Researcher: The nanobody covers a patch of strands and adjoining loops on its target, a Cupin 2 conserved barrel domain protein from Pseudomonadota.

The target sequence is: MKGMDMTEVIRNIHTDFSLLEDVIQILPEQGCIEVQHDGPGKVHDWHQHANEETLIILKGKMTFALESGVHVCGPGDMLHLCANDRHRSVAGPQGAVYLIAFRRLDIR

The starting binder is: EVQLVESGGGLVQPGRSLTLSCAASGFTSEIIFMGWYRQAPGKQRELVAAIIVDQADDADSVKGRFTISRDNAKNSIYLQMNSLRPEDTALYYCAAIFRNDPNRYWGQGTQVTVSS

In silico complex, binder last:
């Protein structure tokens, strides 16, 4: 007889587990954010999303090509992609690490 | 048709410098990425330096030793390689990505050998 998988609580696995405060500030009540790690020269070819997105670059640099123009984003830059905007990206020689929120963020 | 032609490779002693050149022609939309890759025997091709639109940067593996620059009048990019080490020995390729073209274009490569 196969053992039953049961919901369990495992307490106090680490007493200093925490999320960075900046991540907490951008989390939705329900849903997710993504953390992406693009290697050097990685291309995300032309595509679009039905939902708006906000990208925040944490490390490295990226070129974003839109139909409206071309932008280079580096650490601390935020890009708001409107719904259905076609875009393409290329990571620089150090790669890139970035967050994706699936809503507009109003960060100062 | 897009063509990328590399030159400037050769045999150099450790600690010396070398400049590679890459001339681009035949493109019809703006360059969004132009860079230098290298491939040593038995290793994966790696990006060592790139110009992203108008911003130059180098990879951690060459940290501050390689400088990429562009001469728009000649449609050329250059890789200045300083303080060369034997581990920099590789076939060096120029590559480019254009805004309206899904392809990454490659040159034929130029050999750099760093040896005593």
């Amino acid at each position: 007889m196969k053992g039953m998988d049961m919901t369990e609580v495992i307490r106090n696995i680490h007493t200093d587990f925490s999320l960075l405060e900046d991540v907490i500030q951008i989390l939705p009540e329900q849903g997710c954010i993504e953390v992406q790690h693009d290697g050097p020269g990685k291309v995300h070819d032309w595509h679009q999303h039905a939902n708006e997105e906000t990208l925040i670059i944490l490390k490295g640099k990226m070129t974003f090509a839109l139909e409206s123009g071309v932008h280079v984003c580096g650490p601390g830059d935020m890009l708001h992609l409107c719904a259905n905007d076609r875009h393409r990206s290329v990571a620089g020689p150090q790669g890139a690490v970035y967050l994706i929120a699936f809503r507009r963020l109003d960060i100062r | 048709e897009v063509q990328l032609v590399e030159s400037g490779g050769g045999l150099v002693q450790p600690g010396r410098s070398l400049t590679l050149s890459c001339a681009a022609s035949g493109f019809t939309s703006e360059i969004i990425f132009m860079g230098w890759y290298r491939q040593a025997p038995g290793k994966q091709r790696e990006l060592v330096a790139a110009i992203i639109v108008d911003q130059a940067d180098d990879a951690d593996s060459v940290k501050g030793r390689f400088t990429i620059s562009r001469d728009n009048a000649k449609n050329s990019i250059y890789l200045q390689m300083n303080s060369l080490r034997p581990e920099d020995t590789a076939l060096y390729y120029c590559a480019a990505i254009f805004r309206n073209d899904p392809n990454r274009y490659w040159g034929q490569g130029t050999q750099v050998t760093v040896s005593s």

Modeller: Structures and outcomes here are computed, not measured, with each shift in binding reflecting how a prediction rates that variant's interface. Numbering runs sequentially along each chain, without an antibody scheme.

Researcher: The first design combines p.Gln55Ile in CDR2 with p.Arg104Glu in CDR3. Gln55 hydrogen-bonds to target Lys61 and rests against Val72, while Arg104 bonds to the target's Gly41 backbone. What happens?

Modeller: Predicted affinity decreases, so the start remains the working design. No reliable pose emerges. Glutamate cannot donate arginine's hydrogen bond, which may matter, but the two changes cannot be separated.

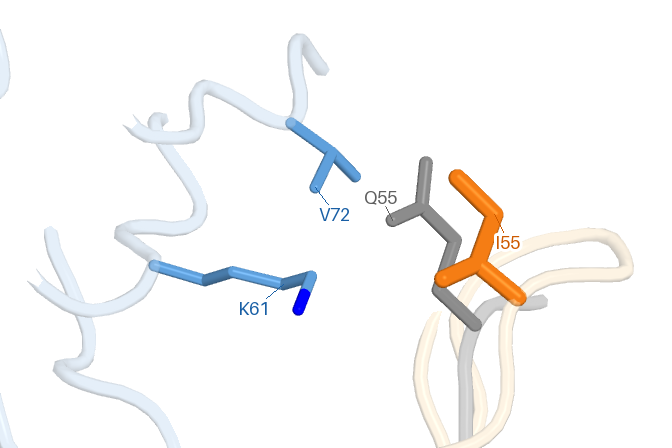
The p.Gln55Ile change beside target Lys61 and Val72, with the old side chain gray, the new one orange and target residues blue. In every panel, a dashed line is a polar contact in that particular model; the text goes by what most predictions agree on, which may be fewer bonds.

Researcher: What about p.Arg99Asn with p.Arg104Gln? In CDR3, Arg99 makes a backbone hydrogen bond to target Trp46, bonds to the backbone of Leu66 and Glu67, and lies against Gly69 and Val70. Arg104 reaches target Gly41.

Modeller: Computed binding goes down, and the pair is dropped. The binder's placement is uncertain. Both designs so far remove Arg104, hinting that its reach is useful.

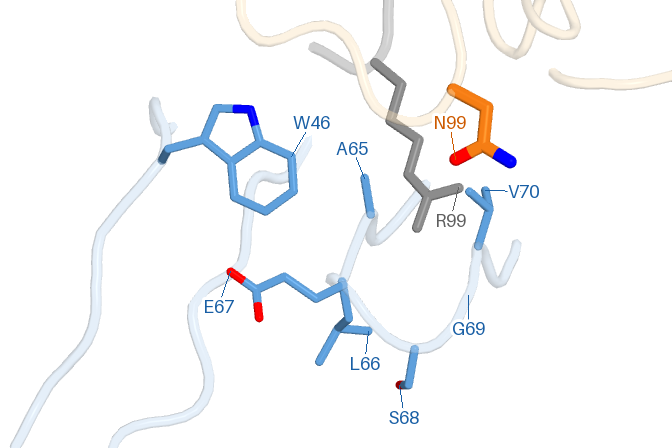
The p.Arg99Asn change with target Trp46 and the stretch from Ala65 to Val70.

Researcher: Next come p.Ile52Arg and p.Pro102Tyr. Ile52 in CDR2 touches target Thr63, Val72 and Gly92, and Pro102 in CDR3 has a backbone hydrogen bond to target Arg88.

Modeller: This design is computed to be strongly unfavorable and is set aside, without a dependable pose. A charged arginine may suit that largely nonpolar contact poorly, though the tyrosine could also disturb CDR3.

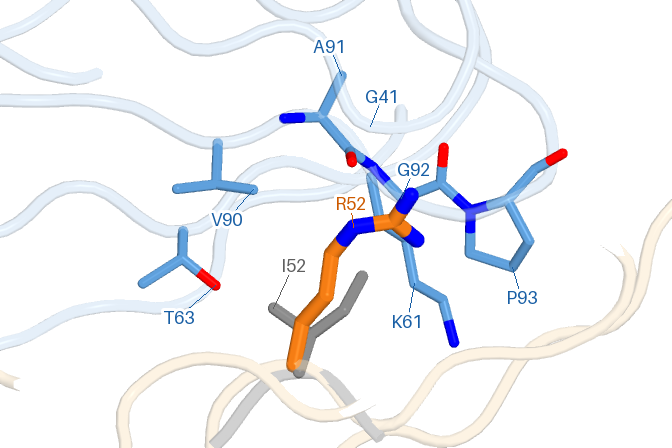
The p.Ile52Arg variant laid onto the earlier design's pose, near target Lys61, Thr63 and Gly92.

Researcher: How do p.Phe98Leu and p.Asn100Phe fare in CDR3? Phe98 bonds through its backbone to target Arg88, and Asn100 has no consistent partner.

Modeller: Predicted affinity increases, and both enter the working design. Leu98 keeps the backbone bond, while Phe100 settles against target Trp46. Binder Ile32 gains packing against target Thr63, and binder Gln55 leaves target Val72. Pairing aromatic rings plausibly helps, although neither change is tested alone.

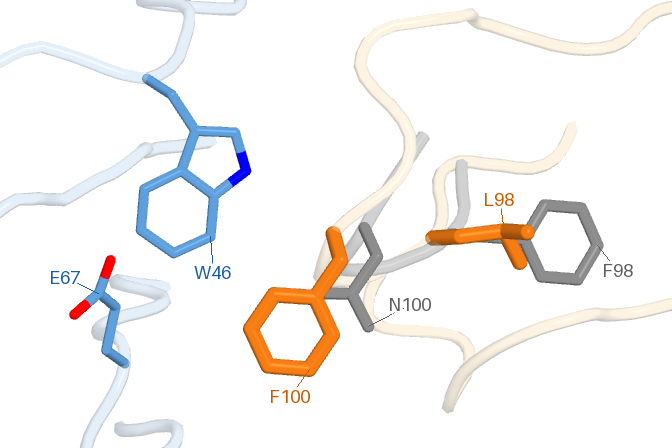
The p.Phe98Leu and p.Asn100Phe changes with target Trp46 and Glu67.

Researcher: In CDR2, what about p.Val53Gly with p.Gln55Ile? Val53 leans on target Val72, and Gln55 still hydrogen-bonds to target Lys61.

Modeller: Computed binding goes up, so both carry forward. Gly53 only grazes target Val72, while Ile55 lies along target Lys61, which now forms a salt bridge with binder Asp57. Binder Glu30 and Ile52 also gain contact with target Val70 and Met62, respectively. Glycine may let the loop resettle while isoleucine covers the lysine's hydrocarbon stem, but the credit belongs to the pair.

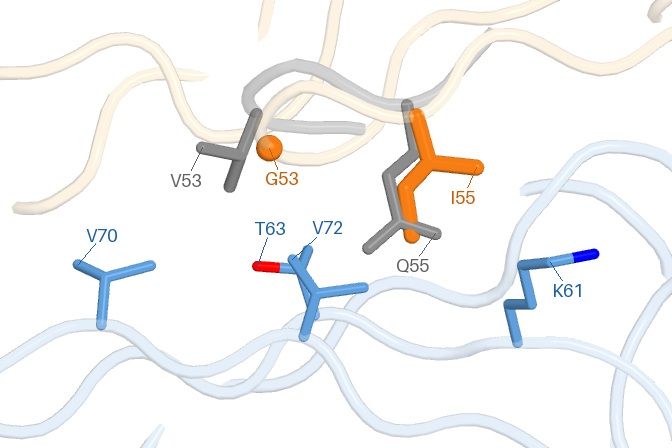
The p.Gln55Ile and p.Val53Gly changes with target Lys61, Thr63, Val70 and Val72.

Researcher: Take p.Ala59Ile with p.Asn103Asp. Ala59 in CDR2 sits against target Pro93, and Asn103 in CDR3 just brushes target Arg88.

Modeller: The combination is computed to be unfavorable and is not kept. Both new residues retain those contacts. Binder Asp60 gains a hydrogen bond to target Gln94, and binder Phe100 a backbone bond to target Trp46, while binder Ile52 loses target Met62. These contacts do not readily explain the decline.

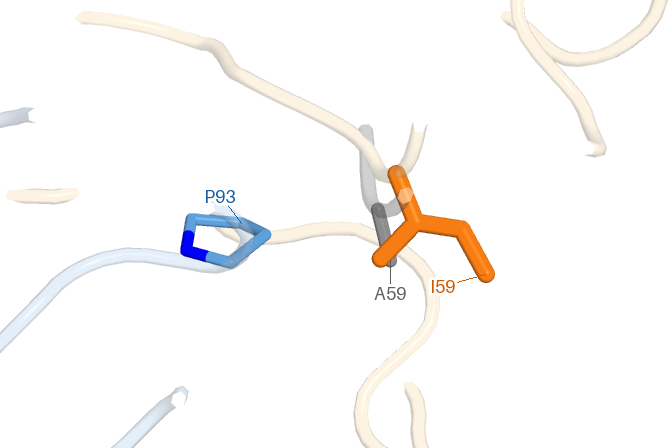
The p.Ala59Ile change beside target Pro93.

Researcher: And p.Phe33Val with p.Asn103Glu? Phe33 in CDR1 covers target Val90, and Asn103 has that glancing contact with target Arg88.

Modeller: Predicted affinity decreases, leaving the working design as it is. Val33 still meets target Val90, and Glu103 hardly engages target Arg88 despite their opposite charges. Binder Phe100 gains the backbone bond to target Trp46, but binder Glu30 loses target Val70, and binder Ile52 loses target Lys61 and Met62. The cost may lie in that looser packing elsewhere.

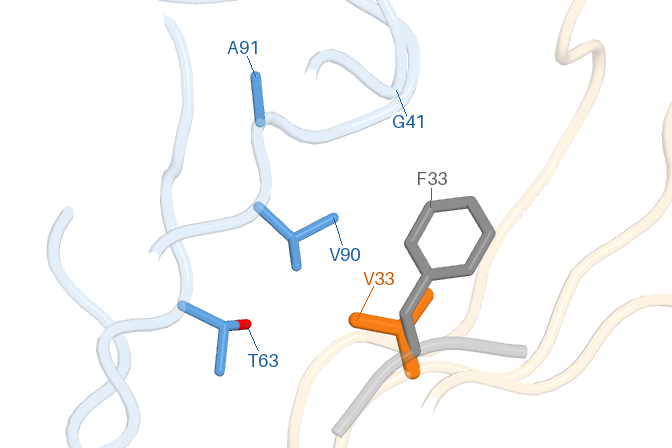
The p.Phe33Val change with target Gly41, Thr63, Val90 and Ala91.

Researcher: Another design joins p.Gly53Glu and p.Asp101Asn. Gly53 skims target Val72, and Asp101 in CDR3 makes a backbone hydrogen bond to target Arg88.

Modeller: Computed binding goes down sharply, and neither stays. Asn101 preserves the bond, and Glu53 scarcely reaches target Val70. Binder Glu30, Ile32 and Ile52 lose packing against target Val70, Thr63 and Lys61, respectively. A larger, charged residue at 53 might unsettle these loops, though its effect is not isolated.

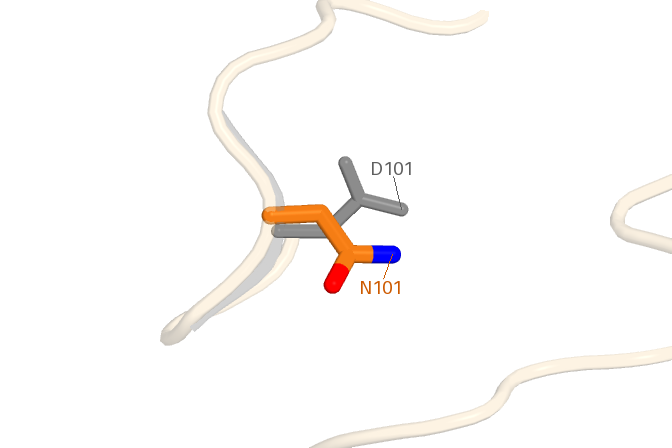
The p.Asp101Asn change, with no target residue close enough to draw.

Researcher: What does p.Asp101Glu do alone, at that same backbone contact with target Arg88?

Modeller: Predicted affinity is essentially unchanged, so Asp101 stays. Glu101 makes the same bond, which presumably depends little on side-chain length.

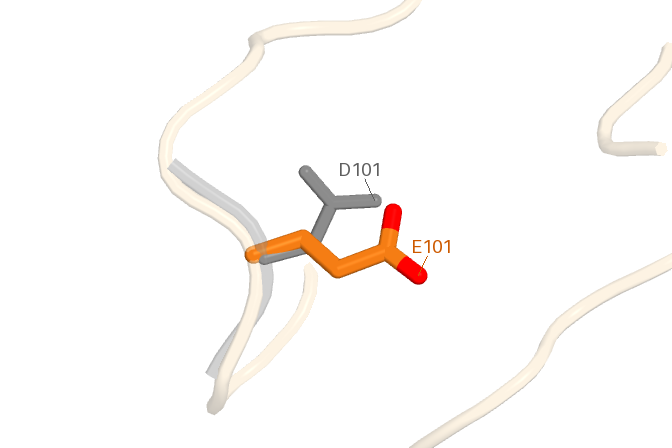
The p.Asp101Glu change, with no target residue within drawing range.

Researcher: Consider p.Arg99Leu with p.Pro102Gly. Arg99 bonds to target Trp46, Leu66 and Glu67 and touches Gly69 and Val70. Pro102 has its backbone bond to target Arg88.

Modeller: Together they are computed to be unfavorable and are discarded. Leu99 keeps the Trp46 bond and contacts target Ala65 and Val70, but loses arginine's other bonds. Gly102 merely brushes target Asp45 and Arg88. Binder Ile55 gains target Val72, while binder Glu30 loses target Val70. Trading rigid proline for flexible glycine may loosen CDR3, although the leucine could contribute.

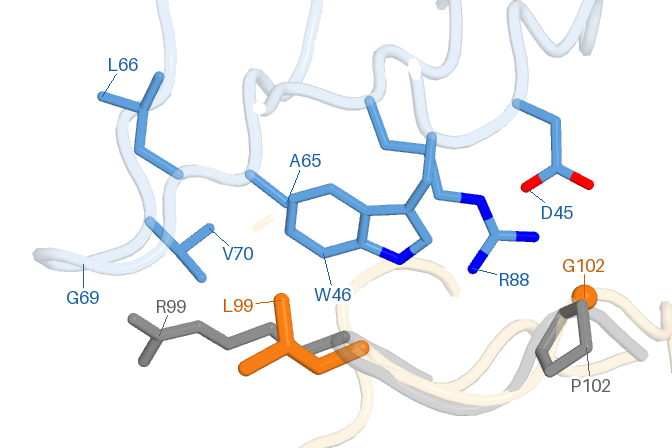
The p.Arg99Leu and p.Pro102Gly changes among target residues including Asp45, Trp46, Ala65, Val70 and Arg88.

Researcher: Ala50 in CDR2 rests on target Pro93. How does p.Ala50Leu fare?

Modeller: Predicted affinity decreases steeply, so alanine remains. There is no trustworthy pose to inspect, but this single change suggests that the space beside target Pro93 is too tight for leucine.

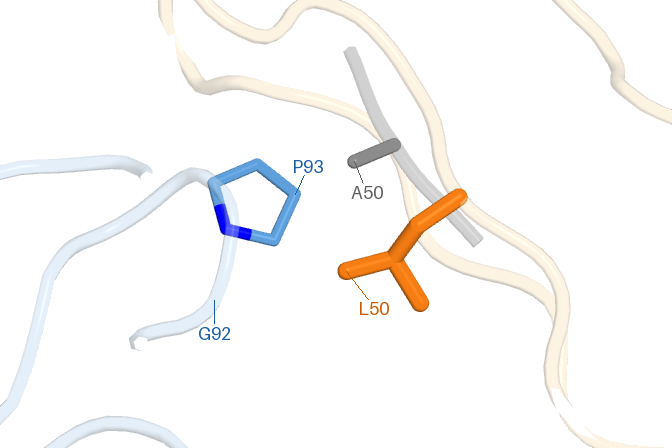
The p.Ala50Leu change beside target Gly92 and Pro93.

Researcher: And p.Ile97Leu, where the CDR3 isoleucine touches target Val90?

Modeller: Computed binding holds about level, and Ile97 is retained. Leu97 reaches target Val43 as well as Val90. Either hydrophobic shape seems adequate, and the added contact brings no evident benefit.

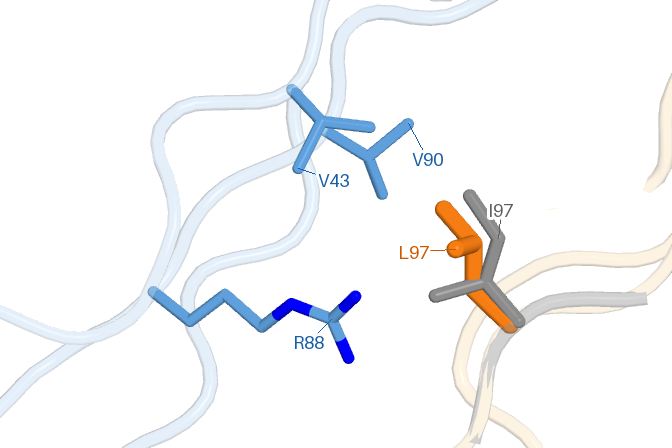
The p.Ile97Leu change with target Val43, Arg88 and Val90.

Researcher: Next are p.Ile32Tyr and p.Asp101Leu. Ile32 in CDR1 nestles against target Thr63, Ala65 and Val70, while Asp101 has its backbone bond to target Arg88.

Modeller: The pair is computed to be highly unfavorable and is rejected. Tyr32 keeps those partners and adds target Arg88 and Val90, and Leu101 keeps its bond. However, binder Glu30 loses target Val70, and binder Ile52 loses target Lys61 and Met62. The bulky ring may push neighboring contacts apart, though leucine's share is unknown.

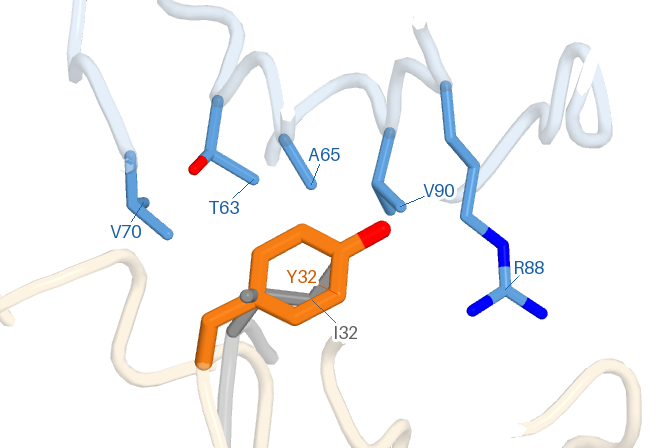
The p.Ile32Tyr change with target Thr63, Ala65, Val70, Arg88 and Val90.

Researcher: What about p.Ile52Pro with p.Pro102Gln? Ile52 now touches target Lys61, Met62, Val72 and Gly92, and Pro102 still bonds to target Arg88.

Modeller: Computed binding goes down a long way, and neither is adopted. The pose is unresolved. Proline could distort the CDR2 backbone, while removing it from CDR3 could relax a useful constraint.

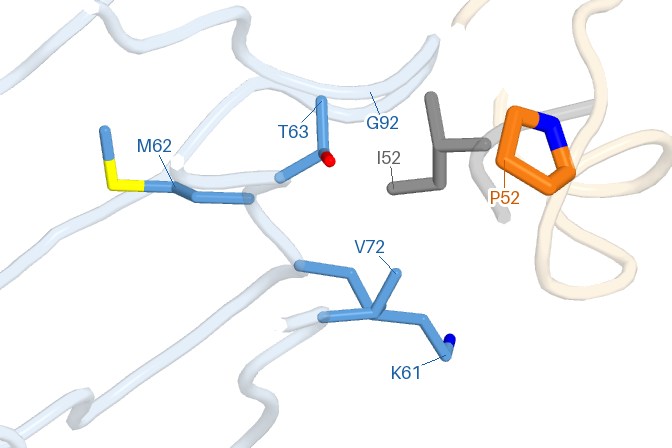
The p.Ile52Pro variant laid onto the earlier design's pose, with target Lys61, Met62, Thr63, Val72 and Gly92.

Researcher: And p.Ile52Met alone, starting from those same isoleucine contacts?

Modeller: This change is computed to be favorable and joins the working design. Met52 touches target Lys61, Val72 and Gly92, but not Met62. It gains no partner, so the contacts leave the reason open; an unbranched, flexible hydrophobic chain may simply fit more comfortably.

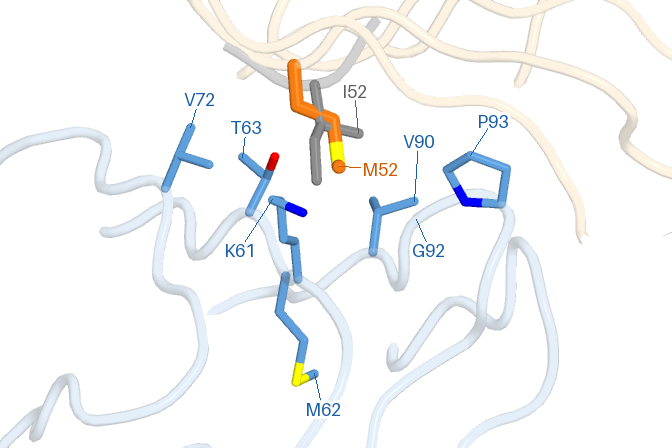
The p.Ile52Met change among target residues including Lys61, Met62, Val72 and Gly92.

Researcher: How about p.Asp101Met, again at the backbone bond to target Arg88?

Modeller: There is little movement in predicted affinity, and aspartate stays. Met101 preserves the bond, suggesting that a negative charge is unnecessary here.

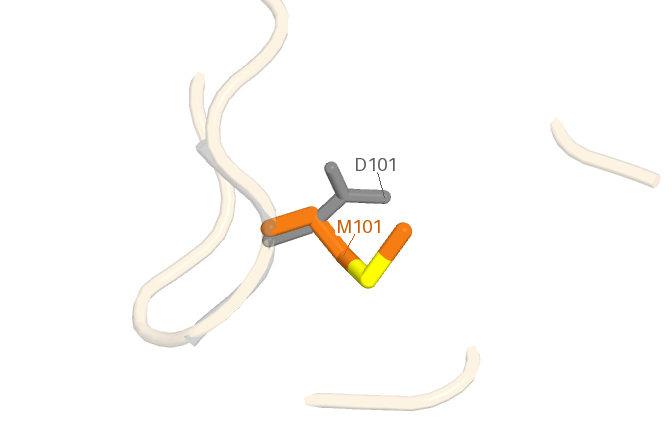
The p.Asp101Met change, with no target residue near enough to show.

Researcher: Now combine p.Phe33Val and p.Arg99Ile. Phe33 covers target Val90, while Arg99 engages target Trp46, Leu66, Glu67, Gly69 and Val70.

Modeller: Computed binding stays about the same, so the working design stands. Val33 touches target Thr63 and Val90. Ile99 makes backbone bonds to target Trp46 and Arg88 and rests on Ala65, while binder Ile32 loses its backbone bond to target Thr63. New contacts may offset lost ones, so neither original side chain appears indispensable.

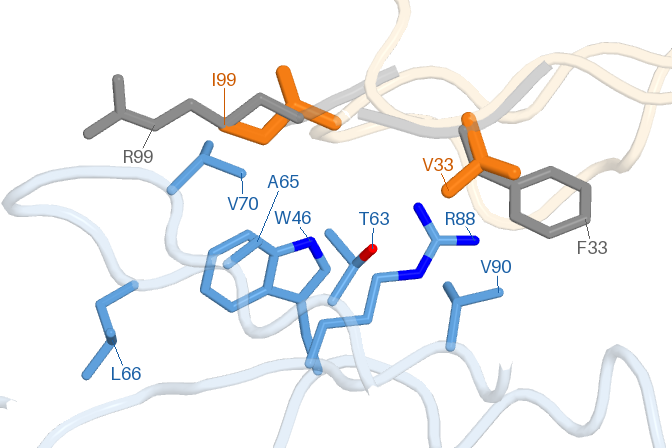
The p.Arg99Ile and p.Phe33Val changes among target residues including Trp46, Thr63, Ala65, Arg88 and Val90.

Researcher: Which design ranks highest overall?

Modeller: The one carrying p.Ile52Met, p.Val53Gly, p.Gln55Ile, p.Phe98Leu and p.Asn100Phe. Its predicted affinity increases greatly over the start, with moderate confidence in the modelled interface.

Its sequence is: EVQLVESGGGLVQPGRSLTLSCAASGFTSEIIFMGWYRQAPGKQRELVAAIMGDIADDADSVKGRFTISRDNAKNSIYLQMNSLRPEDTALYYCAAILRFDPNRYWGQGTQVTVSS

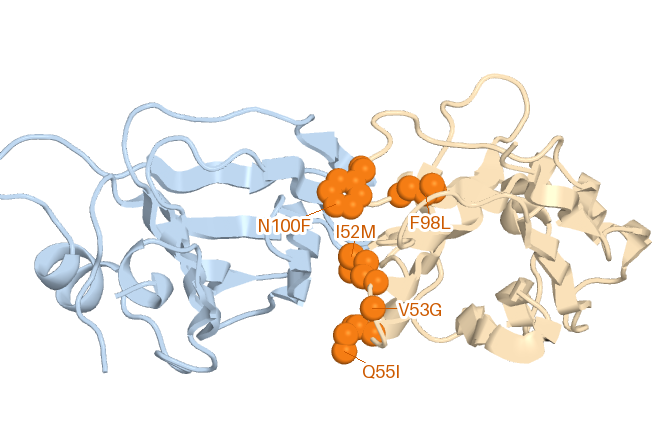
The whole final complex, with the target pale blue, the binder pale orange and side chains that differ from the start as orange spheres.

Researcher: What does this target want from a binder?

Modeller: In CDR2, the predictions favor flexible, hydrophobic methionine at 52 against target Lys61, Val72 and Gly92, and small alanine at 50 against target Pro93, which binder Leu47 and Ala59 also cover. Binder Gly53 and Ile55 are favored together, with binder Asp57 pairing with target Lys61.

In CDR3, they favor Leu98 together with an aromatic Phe100 against target Trp46. Binder positions 98, 101 and 102 hold target Arg88 through backbone bonds, and 101 accepts aspartate, glutamate or methionine. Hydrophobic residues at binder 33 and 97 cover target Val90, while binder Ile32 covers target Thr63 and Val70.

The clearest thing to avoid is bulk at binder position 50. With less certainty, because those changes come in pairs, the predictions also disfavor arginine or proline at 52, glutamate at 53, tyrosine at 32, and replacing Pro102 or Arg104.